The binder covers a largely hydrophobic surface on a Streptococcus phage tail protein, where an extended N-terminal segment and a short helix lie beside a set of strands, with polar and acidic side chains around the edge.

Target sequence: MAKIKKIPVGLEAIGTKVVVNPKYREVVSGNAENFVPFREFEVSGDQQNSVIIRVYGLGNSDTPKTKGLTMVKSASGLNFVTRLVGRKEEVQFEASELRFEK

Starting binder, 79 residues in three helices: SNRSERLLRAARRKVLRGILRVFLKEKGYKSKADASEEDLEEFMREQLAKNKERIKEQGMEELGEVLEKEVRKVLREVV

This is the structural model for those sequences.
Amino acid sequence: MAKIKKIPVGLEAIGTKVVVNPKYREVVSGNAENFVPFREFEVSGDQQNSVIIRVYGLGNSDTPKTKGLTMVKSASGLNFVTRLVGRKEEVQFEASELRFEK
Amino acid sequence: SNRSERLLRAARRKVLRGILRVFLKEKGYKSKADASEEDLEEFMREQLAKNKERIKEQGMEELGEVLEKEVRKVLREVV
């Protein structure tokens, strides 16, 4: 029996205009044998405020400007996923690719 | 897990409600109850087409029926 582990969505799930926090998390190493480096971006739009998008592979995302507003240009392979944050299961986003406006 | 799946489906419905709200505002309606059946059918067709495209792109075609059900649930909640 197939269990739903992720649900594909579009960027409109966050908003029609999506801004990204210039401060992002980058994790380049971990303890797991099959560890894949990733970035986590905090984004906000009219549908979601201060939500996380994780992108595995450091080349699969742009980085935001350090000053001014950075807008998300596109997100490929965007899904809702669940992730343990501490002891609590939470819904977050995961994308295969994330690009920003200049 | 059953909890994880419930969280994901609930999150999807919440997003659909928000997208519907924007759609209704853009069409000039104050609520779903005021919307024509034609416009609500347009919303449904648009969302089902987006679902189909996304699940095909990611090789997740088994989710088609589930995602369709979620759209229909949101449309039935008020009218």

Every judgment about binding here, like every structure, comes from computation rather than experiment.

Helix 1 supplies most of the starting interface, with binder L8 lodged among target I4, I7, F80 and their neighbours. Helix 2 reaches target V9, E12 and N79, and helix 3 lies along the N-terminal segment. All substitutions are in the binder, and each variant is built on and compared with the baseline, the best design so far.

## Variant 1

With L to E at position 7 and R to K at position 9, predicted affinity falls sharply. The variant cannot be placed reliably, so its contacts are unknown. L7 lies against target T82 and E89, while R9 is peripheral, which makes repulsion between the new glutamate and E89 a plausible cause.

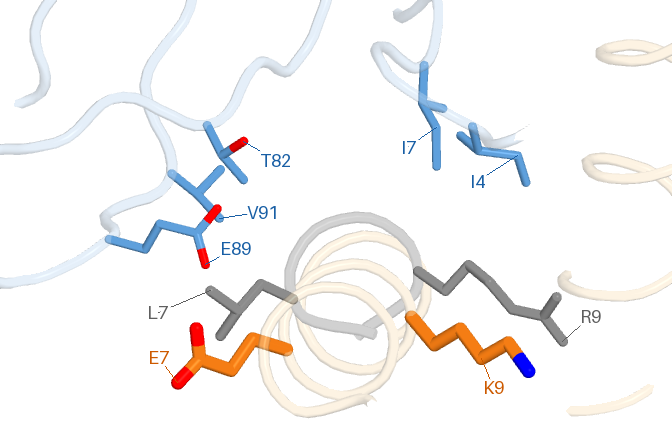
L to E at 7 and R to K at 9, overlaid on the earlier pose, with old side chains gray, new ones orange and target residues, including T82 and E89, blue. In every panel, a dashed line is a polar contact in that particular model; the text goes by what most predictions agree on, which may be fewer bonds.

## Variant 2

R to F at position 12, N to H at 51 and R to L at 54 improve predicted binding and become the baseline. F12 reaches target V9 as well as I7, and L54 covers P8 and V9, probably suiting this nonpolar stretch. Binder K50 takes over R54's salt bridge to target E12. No single substitution can be credited.

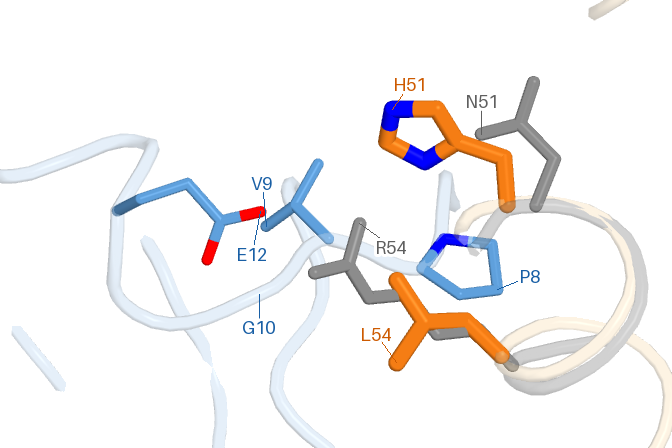
R to L at 54 and N to H at 51, near target P8, V9 and E12.

## Variant 3

I to A at position 55 with L to I at 63 has a positive predicted effect, and both are kept. A55 largely withdraws from target P8, while I63 adds P8 to its I4 contact and binder H51 meets target V9. The helices may fit better around the proline.

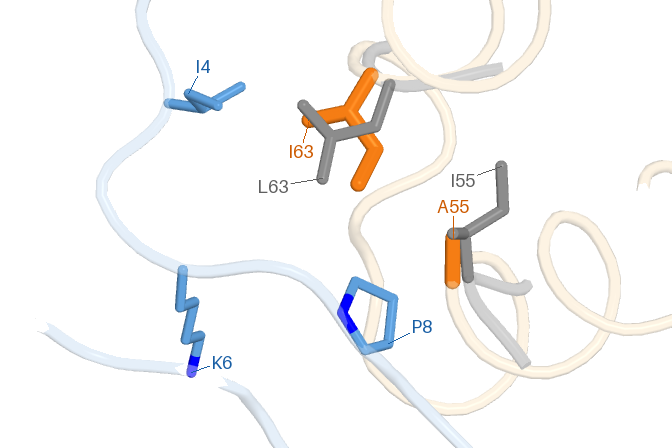
L to I at 63 and I to A at 55, near target I4 and P8.

## Variant 4

Combining V to A at position 15, K to R at 25 and M to K at 44 outperforms the baseline in silico, and all three carry forward. A15 still meets target A13 and F80, R25 grazes D46, and K44 stays clear. Binder R21 gains a hydrogen bond to target Q47, perhaps as helix 1 settles.

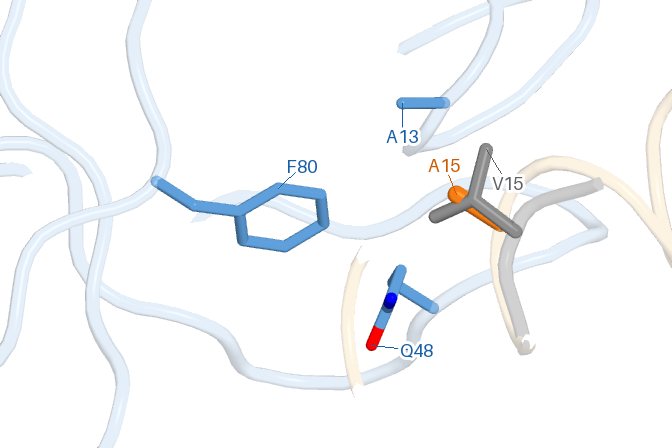
V to A at 15, near target A13 and F80.

## Variant 5

E to N at position 5, L to I at 8 and F to L at 12 are predicted to destabilize the complex severely. N5 retains the hydrogen bond to target I4's backbone, but I8 loses target F80 and L12 loses V9. The β-branched isoleucine may fit poorly where leucine reaches across to F80.

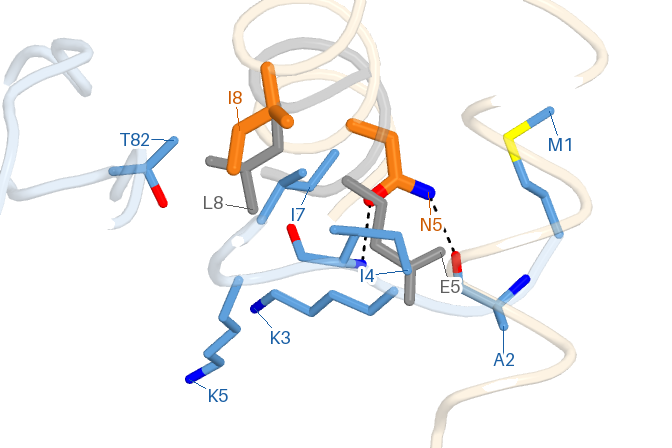
L to I at 8 and E to N at 5, near target I4, I7 and T82.

## Variant 6

After S to K at position 4 and R to K at 25, predicted binding is reduced. K4 still touches target T82 and E89 but lacks serine's hydrogen bonds to them, suggesting that a small hydroxyl suits this spot. K25 loses a marginal contact with target D46.

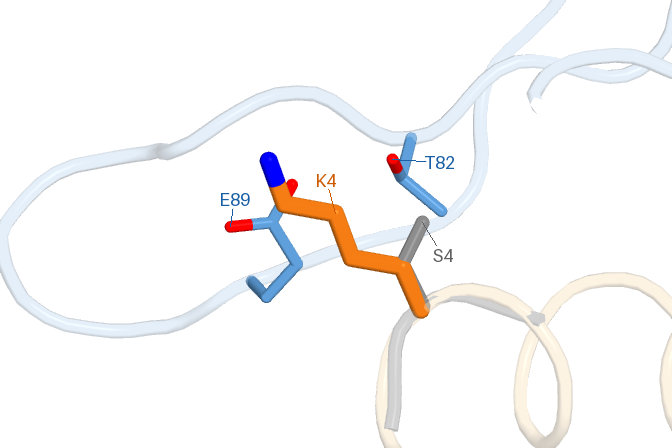
S to K at 4, near target T82 and E89.

## Variant 7

N to S at position 2, E to A at 57 and I to L at 63 leave predicted binding essentially unchanged, so the baseline stays. Positions 2 and 57 hardly engage the target, and leucine at 63 reaches target I4 and P8 as isoleucine does.

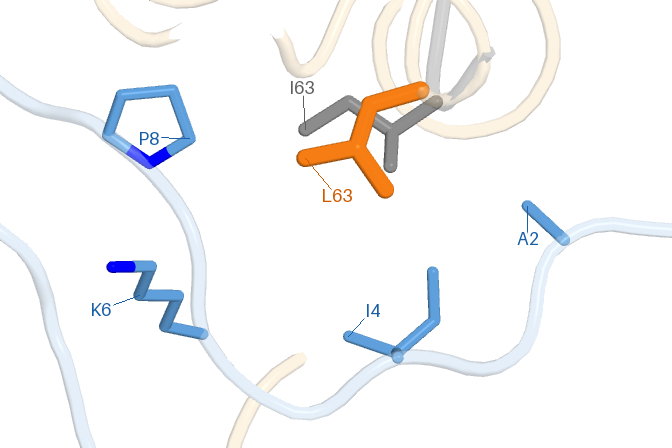
I to L at 63, near target I4 and P8.

## Variant 8

For R to Y at position 3, E to W at 5 and L to A at 54, the predicted effect is strongly negative. W5 shifts onto target K5 and I7, giving up the backbone hydrogen bond to I4, and A54 no longer reaches V9. Binder S4 also leaves target T82, so the damage may be spread across both helices.

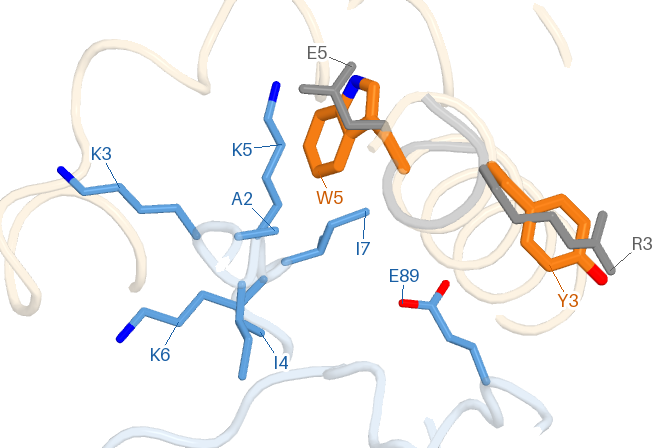
E to W at 5 and R to Y at 3, near target I4, K5 and E89.

## Variant 9

The variant with S to Y at position 4, R to M at 21 and K to V at 50 underperforms badly in silico. Each substitution removes polar interactions: S4's hydrogen bonds to target T82 and E89, R21's to Q47, and K50's salt bridge with E12. This variant cannot separate their costs.

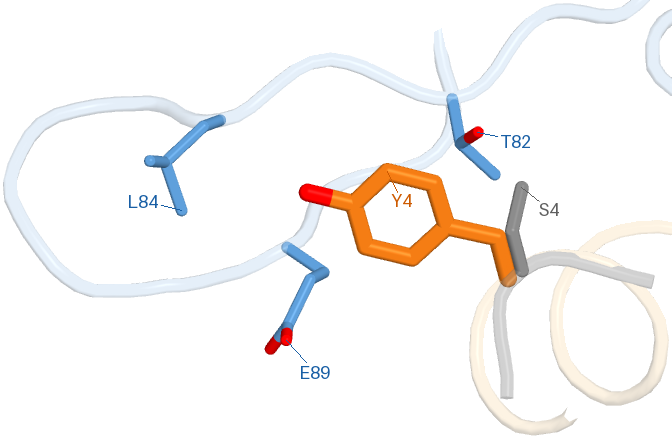
S to Y at 4, near target T82, L84 and E89.

## Variant 10

With A to M at position 15, H to L at 51 and I to T at 63, predicted affinity falls. M15 extends to target V9, L51 moves from V9 to P8, and T63 lets go of I4 and P8. Crowding by methionine is one possible explanation.

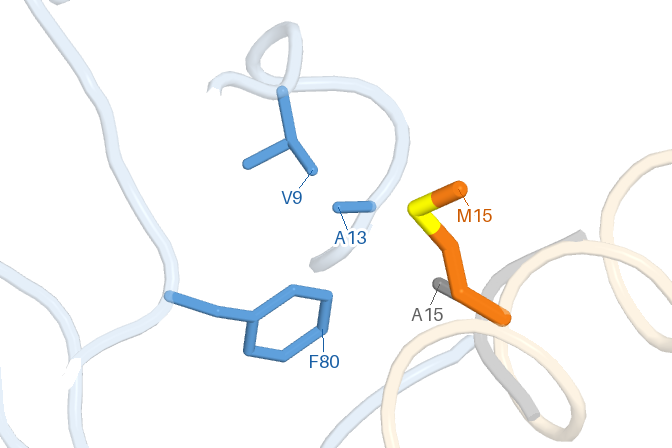
A to M at 15, near target V9, A13 and F80.

## Variant 11

R to V at position 9, F to N at 12 and I to E at 63 have a neutral predicted effect and are not kept. N12 loses target V9, and E63 leaves I4 and P8. Binder L67 and M60 pick up I4 and P8 respectively, which may compensate.

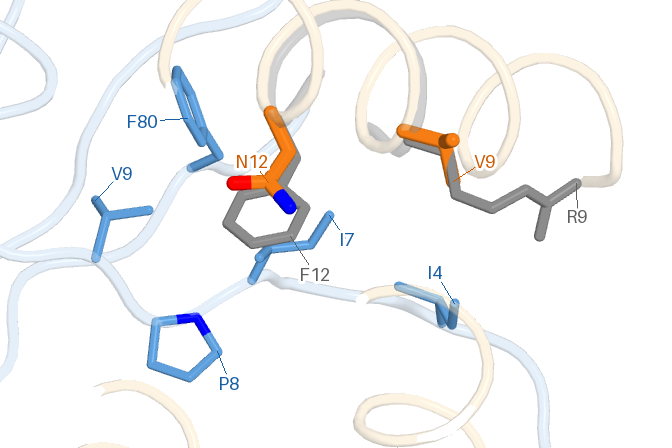
F to N at 12 and R to V at 9, near target I7 and V9.

## Variant 12

R to S at position 3, F to L at 12 and L to R at 54 hold predicted affinity about level, and the baseline stands. L12 loses target V9, while S3 gains a hydrogen bond to E89. R54 keeps target P8 and V9 and takes the E12 salt bridge from binder K50, apparently an even trade.

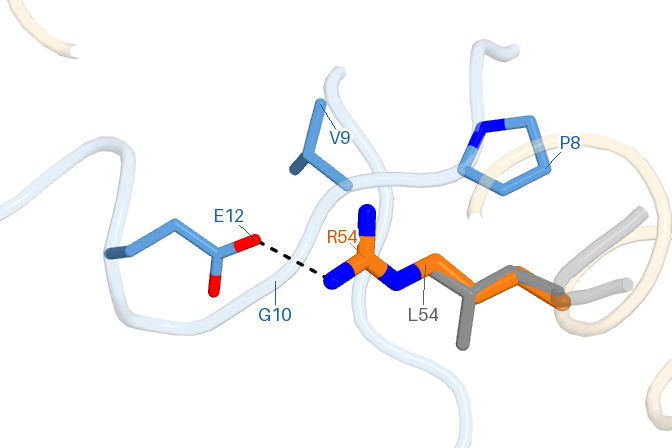
L to R at 54, near target P8, V9 and E12.

## Variant 13

N to Q at position 2, A to I at 11 and K to N at 50 greatly reduce predicted binding. I11 meets target F80 and V91 as alanine does, but its bulk may displace helix 1, since binder S4 and R21 lose hydrogen bonds on either side. N50 replaces the salt bridge to target E12 with a hydrogen bond.

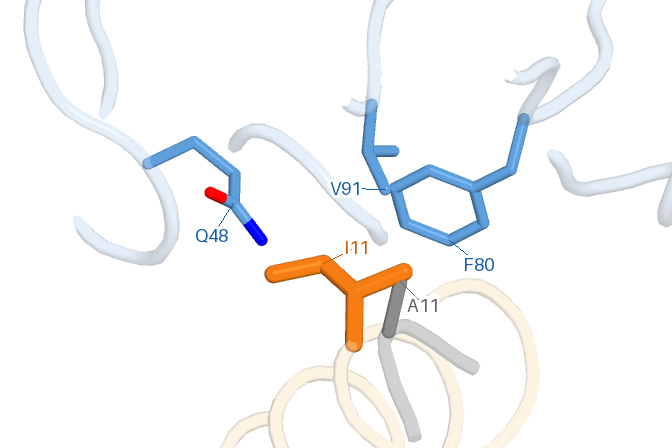
A to I at 11, near target F80 and V91.

## Variant 14

R to K at position 3 and A to G at 11 are predicted to destabilize the complex. Position 3 remains marginal, whereas G11 loses target V91 and only brushes F80. Glycine probably leaves a gap and may also loosen the helix.

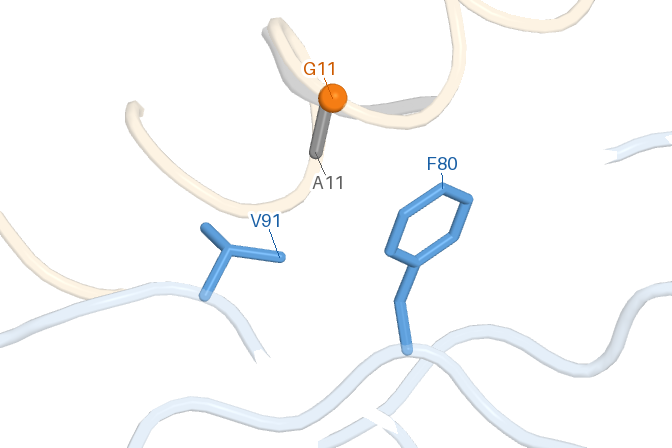
A to G at 11, near target F80 and V91.

## Variant 15

With R to K at position 9, K to L at 50 and H to T at 51, the variant roughly matches the baseline in silico and does not replace it. K50's salt bridge to target E12 and R21's hydrogen bond to Q47 both disappear, so neither seems essential. New contacts, including binder F12 against target F80, may offset them.

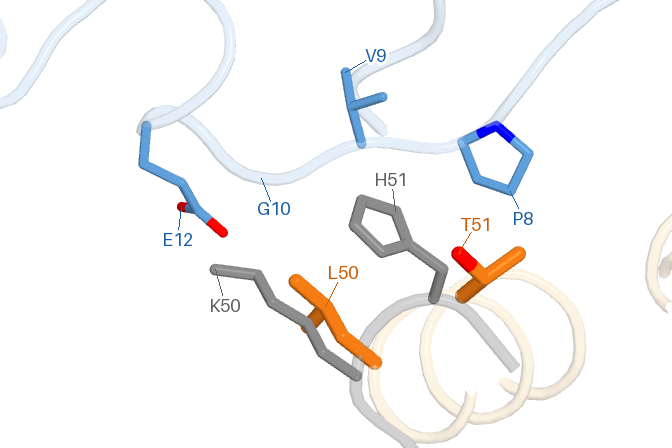
K to L at 50 and H to T at 51, near target P8 and E12.

## Variant 16

E to D at position 5 with F to L at 12 has a negative predicted effect. The shorter aspartate loses the hydrogen bond to target I4's backbone, and L12 loses V9. Because L12 is tolerated in variant 12, D5 is the likelier cause.

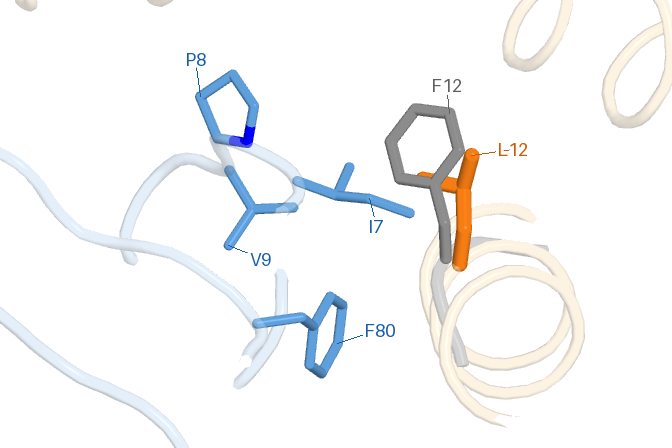
F to L at 12, near target I7 and V9.

## Variant 17

After L to R at position 8, G to R at 18 and Q to Y at 58, predicted affinity falls steeply. All three form new hydrogen bonds: R8 to target I4, K5 and T82, R18 to Q48, and Y58 to G77 and L78. However, R8 loses target F80 and brings charge into a hydrophobic site, which may outweigh those gains.

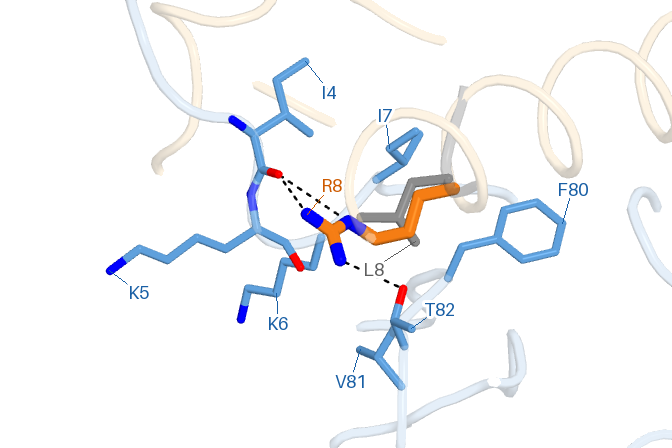
L to R at 8, near target I4, I7, F80 and T82.

## The resulting design

Variant 4 is the best overall, far outperforming the starting binder in silico with a confidently modelled interface. It carries F12, A15, R25, K44, H51, L54, A55 and I63.

Final sequence: SNRSERLLRAAFRKALRGILRVFLREKGYKSKADASEEDLEEFKREQLAKHKELAKEQGMEEIGEVLEKEVRKVLREVV

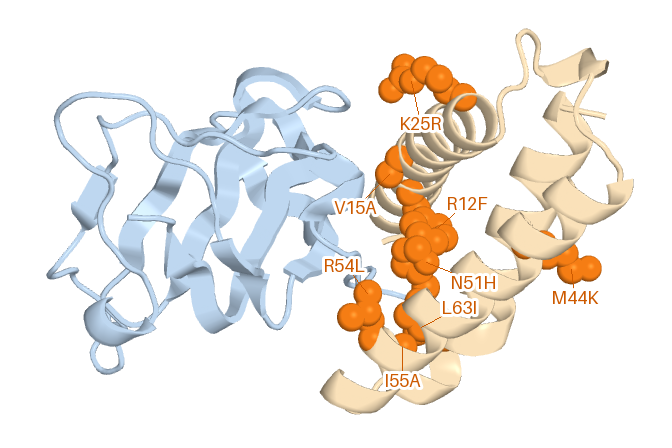
The final complex, with the target pale blue, the binder pale orange and substituted side chains as orange spheres.

## What this target wants

Because substitutions come in groups, individual preferences are inferences. The predictions favor a closely fitted helix 1: serine at 4 to hydrogen-bond with target T82 and E89, glutamate at 5 to reach I4's backbone, and leucines at 7 and 8, the latter spanning the N-terminal segment and F80. Alanines at 11 and 15 suit the close approach to target F80.

Elsewhere, they favor a side chain at 54 long enough to cover target P8 and V9, either leucine or arginine, and nonpolar contact from helix 3 with I4 and P8. Binder positions 12, 50 and 63 are more forgiving, apparently when other residues compensate. The predictions argue against charge at 7 or 8, β-branching at 8, bulk at 4, 11 or 15, glycine at 11, and shortening the side chains at 5 or 54.